Scientist: The target is a bacterial DUF6471 domain-containing protein, possibly just one domain of it.
Target sequence: MTIATKEREWADRAKRFVKAELKRAEVSYAELARRLREHGLEETEASITAKLNRGTFAATFFLATLKAIGREQVNISDI
The starting design is a 93-residue minibinder: SNSVYDSTIPIPAGKNVKELALRIGKAFAEVLKENNVEVEEYKEDVIDDALYVILTAREGAAVVGAKGQNLLIHIEQPVKVIEEMLKEIKKIL

Modelled complex:
């Protein structure tokens, strides 16, 4: 398994985790975009769609998203 | 290096926004091909009642969505490619 393949696997884990968290919190991409502006990030529904489809989004996007949906902790075993 | 373009384009009543998004998505794929940008994934998906056409490149992306009577545009590509894509949108609209 190559380094690139391992990075692909992590991208898949990351995007699945965030999508699942958004569904559980019942937060749409439109609402996430609105909340992320409160955290200083300029995102749109379409930009969030692109990021969550790829899964290689920046850690800043990941952490701000978790804060925006009220996630207090992440259990690494869930990723 | 890549730039980011985001836009919402309102579409007049009577036009099929989903059909426009599908046509624009295909045009985006052609622009990427003409610029030797390999599209790693071409995907149609429905998210929050919006139809999206999502093109993922090795670096960057292009997205067009249809939500209500709005087109939602997100492009992460070099400025030259963005300009070509915007010309294609204008031709289709």
């Amino acid at each position: 398994m190559t380094i690139a393949t391992k990075e692909r696997e992590w991208a898949d884990r990351a995007k699945r985790f965030v999508k699942a968290e958004l569904k559980r919190a019942e937060v749409s991409y439109a609402e996430l975009a609105r909340r992320l502006r409160e955290h200083g990030l300029e995102e749109t529904e379409a930009s969030i769609t692109a990021k969550l489809n790829r899964g290689t989004f920046a850690a800043t996007f990941f952490l701000a998203t978790l804060k925006a949906i009220g996630r207090e902790q992440v259990n690494i075993s869930d990723i | 290096s890549n730039s980011v373009y985001d836009s919402t384009i309102p579409i007049p009543a009577g036009k099929n926004v989903k059909e426009l998004a599908l046509r624009i998505g295909k045009a985006f794929a052609e622009v990427l091909k003409e610029n030797n940008v390999e599209v790693e994934e071409y995907k149609e998906d429905v998210i929050d009642d919006a139809l999206y056409v999502i093109l993922t490149a090795r670096e960057g992306a292009a997205v067009v969505g249809a939500k209500g009577q709005n087109l939602l545009i997100h492009i992460e590509q070099p400025v030259k490619v963005i300009e070509e894509m915007l010309k294609e949108i204008k031709k289709i609209l």
Where does it sit?

Colleague: On a mostly helical surface, chiefly the target's stretch from Thr44 to Arg54, along with Ser28 and Tyr29. The binder faces it with strands and loops. Every structure and outcome here comes from computation, with nothing measured in an assay.

Scientist: What happens with Y52I+H74Y in the binder?

Colleague: The calculation disfavors it. Tyr52 on strand 3 rests against target Ala46 and Thr49, whereas Ile only grazes Thr49. On strand 5, Tyr74 keeps histidine's contacts and adds target Ala50. Lost coverage at 52 may be the cost, but the mutations aren't separated.

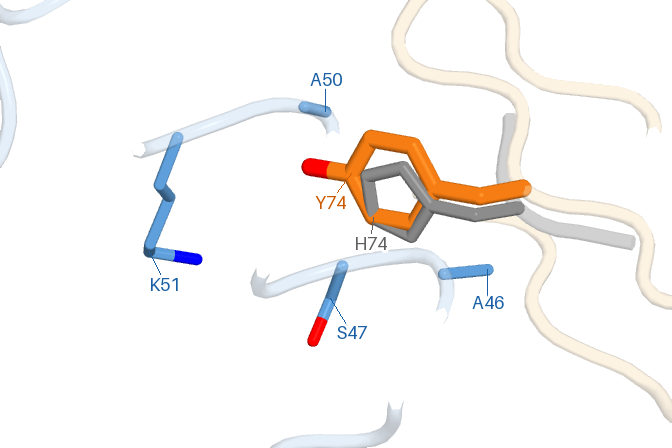
H74Y near target Ala46, Ser47 and Ala50, with the old side chain gray, the new one orange and target residues blue. Here and below, any dashes link polar atoms that lie close in one sampled model; the text follows the consensus of the predictions, so the two can differ.

Scientist: And D48T?

Colleague: It is predicted to diminish binding sharply. The binder's loop residue Asp48 lies against target Ser28 and hydrogen-bonds to the Tyr29 backbone. Thr holds neither contact, suggesting the carboxylate anchors this loop.

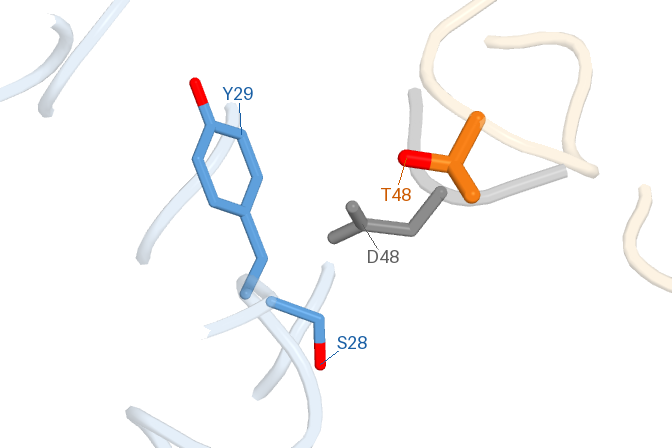
D48T beside target Ser28 and Tyr29.

Scientist: What about E40A, on strand 2?

Colleague: Affinity is expected to fall. Glu40 only brushes target Arg8, and Ala loses that. Backbone hydrogen bonds from binder Ala57 and Gly60 to target Arg54 also disappear, so the effect may be indirect.

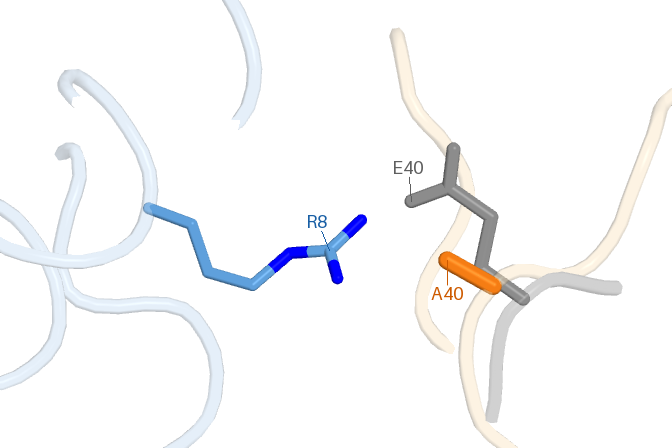
E40A near target Arg8.

Scientist: How does D6R+K43I fare?

Colleague: It is strongly disfavored by the calculation. In the parent, our best design so far, Asp6 on strand 1 hydrogen-bonds to target Thr44, and Lys43 on strand 2 to target Asn53. The mutant cannot be placed reliably, so contacts can't tell us which mutation is responsible.

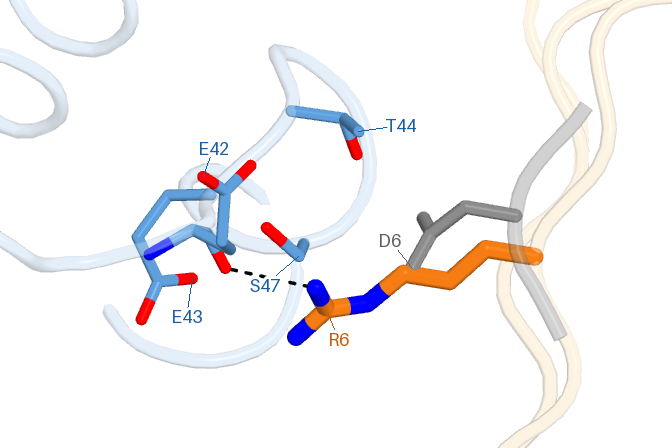
D6R with target Glu42, Glu43, Thr44 and Ser47.

Scientist: Y52R?

Colleague: Predicted binding is essentially unchanged. Arg gives up tyrosine's contact with target Ala46 but forms a salt bridge with Glu45 and hydrogen bonds to its backbone and Thr49. Polar gains plausibly offset lost packing. The parent stays.

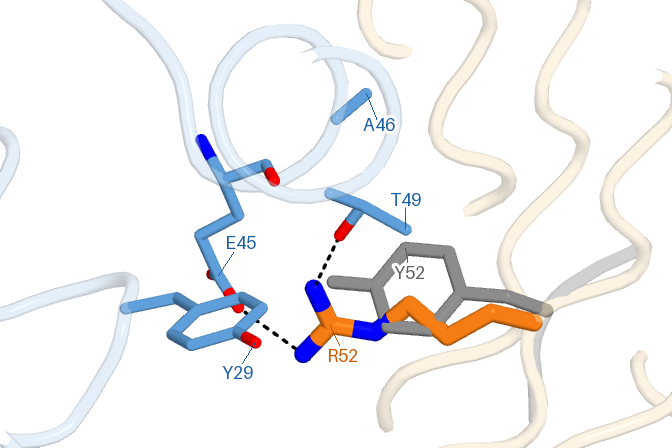
Y52R among target Glu45, Ala46 and Thr49.

Scientist: What does D6E+D48E do?

Colleague: It is expected to reduce affinity. Both longer acids keep their hydrogen bonds, but Glu6 no longer nestles against target Thr44, and Glu48 approaches the like-charged target Glu45. Either could contribute.

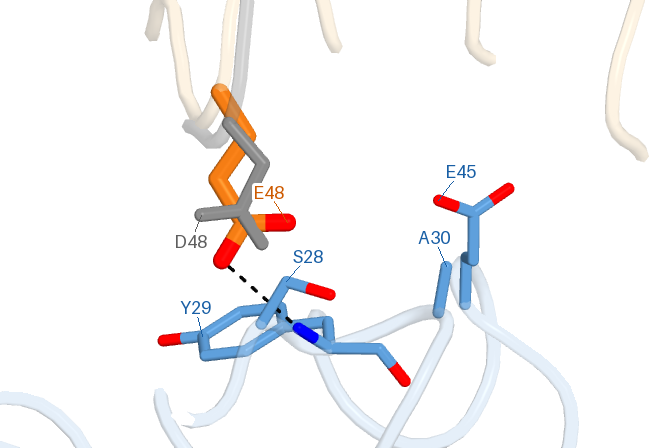
D48E near target Ser28, Tyr29 and Glu45.

Scientist: And I54L+L72I?

Colleague: Predicted binding drops steeply. On strand 3, Ile54 covers target Thr49 and Asn53, while Leu reaches only Asn53. On strand 5, Ile72 meets target Ala46 instead of Glu45. These side chains are isomers, so shape seems to matter at one or both positions.

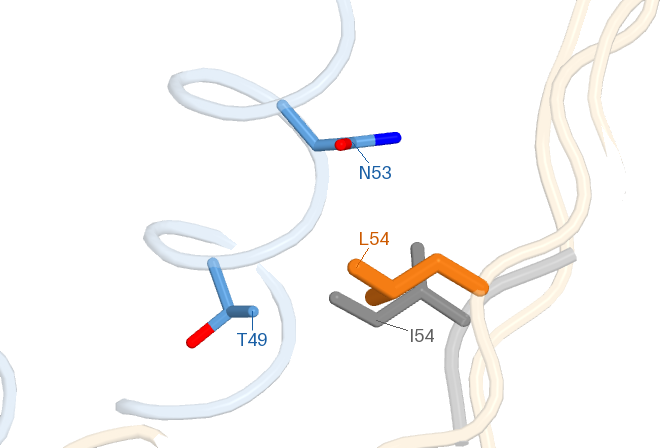
I54L against target Thr49 and Asn53.

Scientist: How about D6P+E41D?

Colleague: The calculation disfavors the pair. Pro6 cannot reproduce aspartate's hydrogen bond to target Thr44, while Asp41 on strand 2 keeps glutamate's bond to target Asn53. That points toward position 6 without proving it.

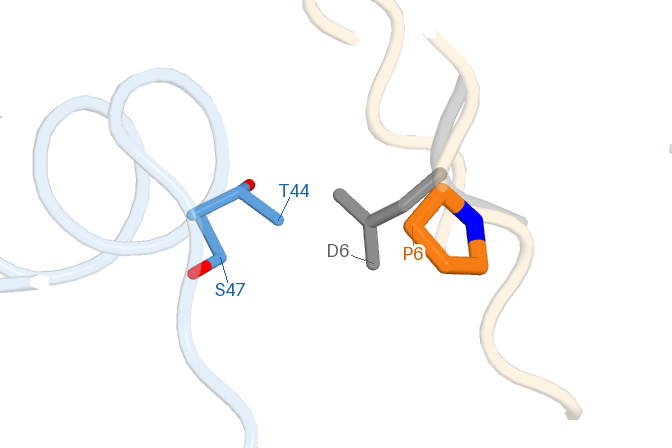
D6P near target Thr44 and Ser47.

Scientist: A61I+H74S?

Colleague: A large reduction in affinity is expected. Ile61 on strand 4 presses more fully on target Ala50, and Ser74 still touches target Ala46 and Ser47. Yet binder Asp6 and Glu41 lose their hydrogen bonds. Added bulk or a missing ring might shift the binder.

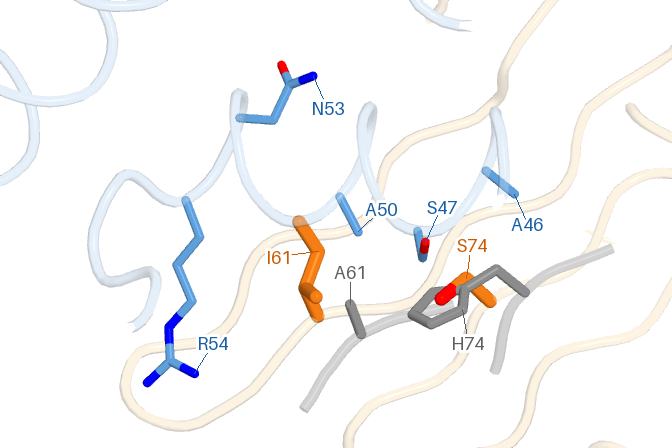
H74S and A61I along target Ala46, Ser47, Ala50, Asn53 and Arg54.

Scientist: What comes of Y52W?

Colleague: It is predicted to boost binding. Trp keeps tyrosine's contacts with target Ala46 and Thr49 and extends to Glu45. The broader ring probably covers this helix better, although binder Val63 loses touch with Ala46. This becomes the parent.

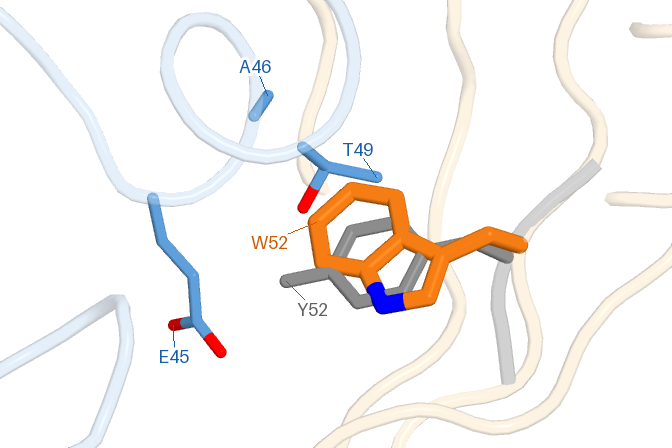
Y52W over target Glu45, Ala46 and Thr49.

Scientist: And L72F on that parent?

Colleague: It is heavily disfavored by the calculation. Leu and Phe both just skim target Glu45 and Ala46, though binder Lys67 stops packing against Glu45. The contacts don't explain so large a penalty.

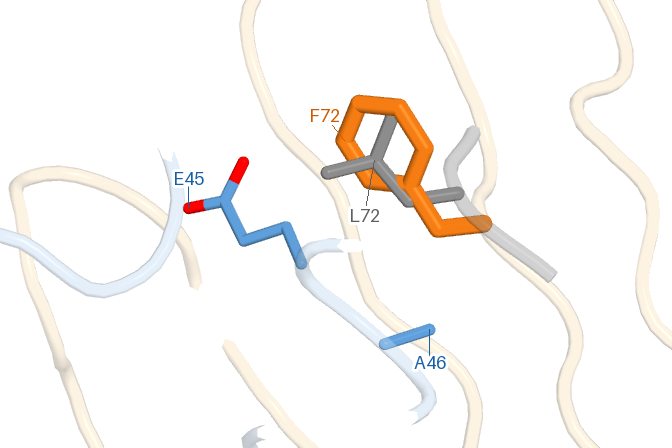
L72F beside target Glu45 and Ala46.

Scientist: What about E30K+K80E?

Colleague: Expected affinity hardly moves. These charge reversals sit on the binder's two helices and make no lasting target contact before or after. They aren't kept.

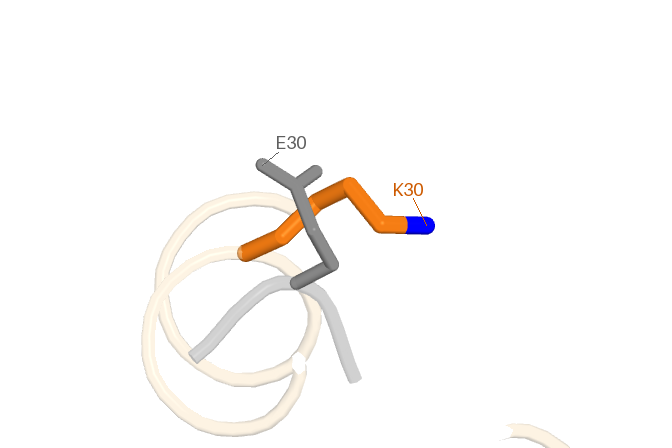
E30K, with no target residue close enough to show.

Scientist: R58Q?

Colleague: The calculation is indifferent, so Arg stays. This binder loop residue hydrogen-bonds to target Arg54 through its backbone, which Gln does equally well.

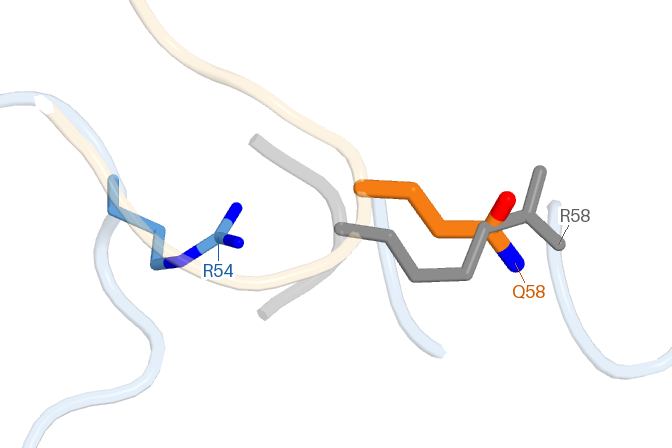
R58Q next to target Arg54.

Scientist: How does T56D+K67R do?

Colleague: It is expected to enhance affinity. On strand 3, Asp56 trades threonine's hydrogen bond to target Asn53 for a salt bridge with Arg54. On strand 4, Arg67 preserves lysine's salt bridge with target Glu45. The new charge pair is an appealing explanation, but neither mutation appears alone. Both join Trp52 in the parent.

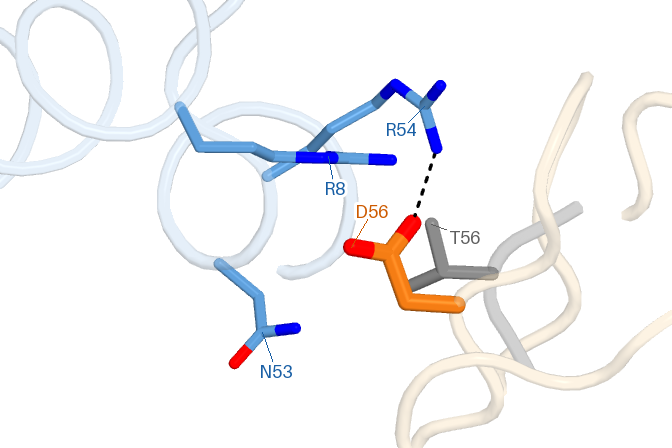
T56D with target Arg8, Asn53 and Arg54.

Scientist: And D48L?

Colleague: It is predicted to diminish binding greatly. Leu sits against target Ser28 and Tyr29 but cannot accept the backbone hydrogen bond. Thr also loses that bond, so packing alone seems a poor substitute.

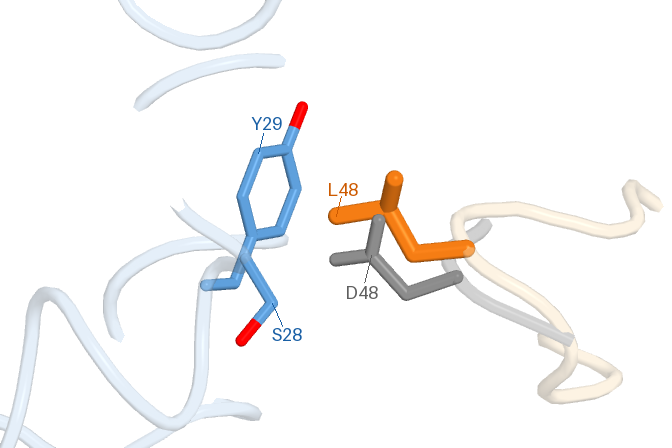
D48L beside target Ser28 and Tyr29.

Scientist: What does A57M do?

Colleague: Predicted binding stays about level. Ala57 on strand 3 has a backbone hydrogen bond to target Arg54, while Met makes no lasting contact. That bond appears dispensable in this parent, which stays as it is.

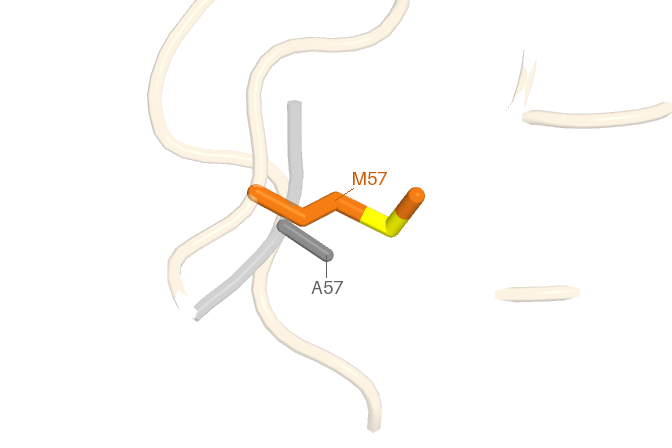
A57M, with no target residue near enough to draw.

Scientist: K43Q+W52A?

Colleague: The calculation disfavors it. Gln43 retains the hydrogen bond to target Asn53, although binder Glu41 loses its own. Ala52 barely reaches target Thr49, where Trp spans Glu45, Ala46 and Thr49. Losing the ring is the likelier cause, though it isn't isolated.

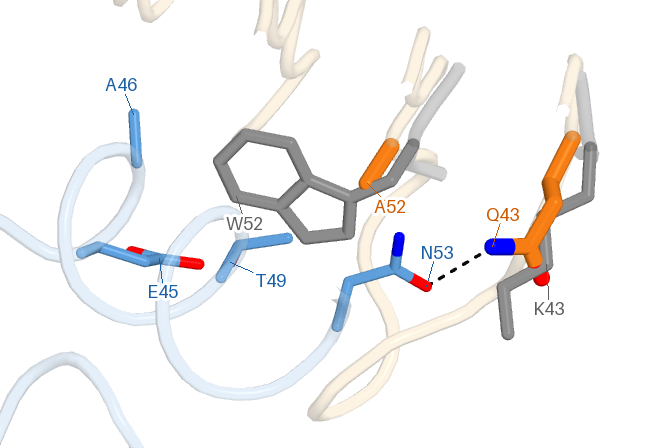
W52A and K43Q near target Glu45, Ala46, Thr49 and Asn53.

Scientist: What about R58Q on the current parent?

Colleague: Again, expected affinity is about the same. The backbone bond to target Arg54 persists, so the side chain seems to matter little. Arg remains.

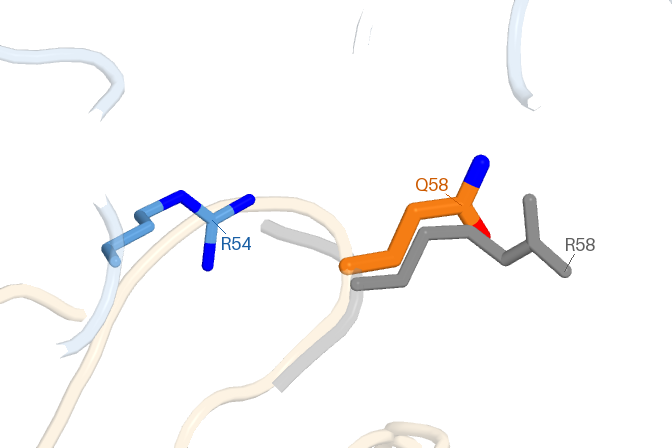
R58Q alongside target Arg54.

Scientist: Which design is best overall?

Colleague: The one carrying Y52W+T56D+K67R, which the calculation favors over the start, with a confidently modelled interface.
Final sequence: SNSVYDSTIPIPAGKNVKELALRIGKAFAEVLKENNVEVEEYKEDVIDDALWVILDAREGAAVVGARGQNLLIHIEQPVKVIEEMLKEIKKIL

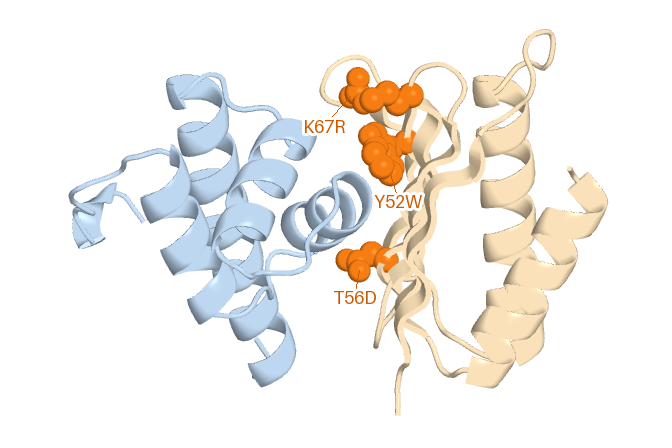
The final complex, with the target pale blue, the binder pale orange and the changed side chains as orange spheres.

Scientist: So what does this target want from a binder?

Colleague: The predictions favor a broad side chain at binder position 52, ideally Trp, over target Glu45, Ala46 and Thr49, and Asp48 accepting a hydrogen bond from the target's Tyr29 backbone. They also favor Asp56 and Arg67 together, facing target Arg54 and Glu45.

Keep Glu40 near target Arg8, and Leu72 near target Glu45. Evidence from paired mutations more tentatively supports binder Asp6 at target Thr44, Ile54 at Thr49 and Asn53, and His74 at Ala46 and Ser47, with polar residues at 41 and 43 bonding to Asn53.

Avoid Thr or Leu at 48, Ala at 40, Phe at 72 and probably smaller aliphatic residues at 52. The substitutions at binder positions 57 and 58, and the paired helix charge reversals, make little predicted difference.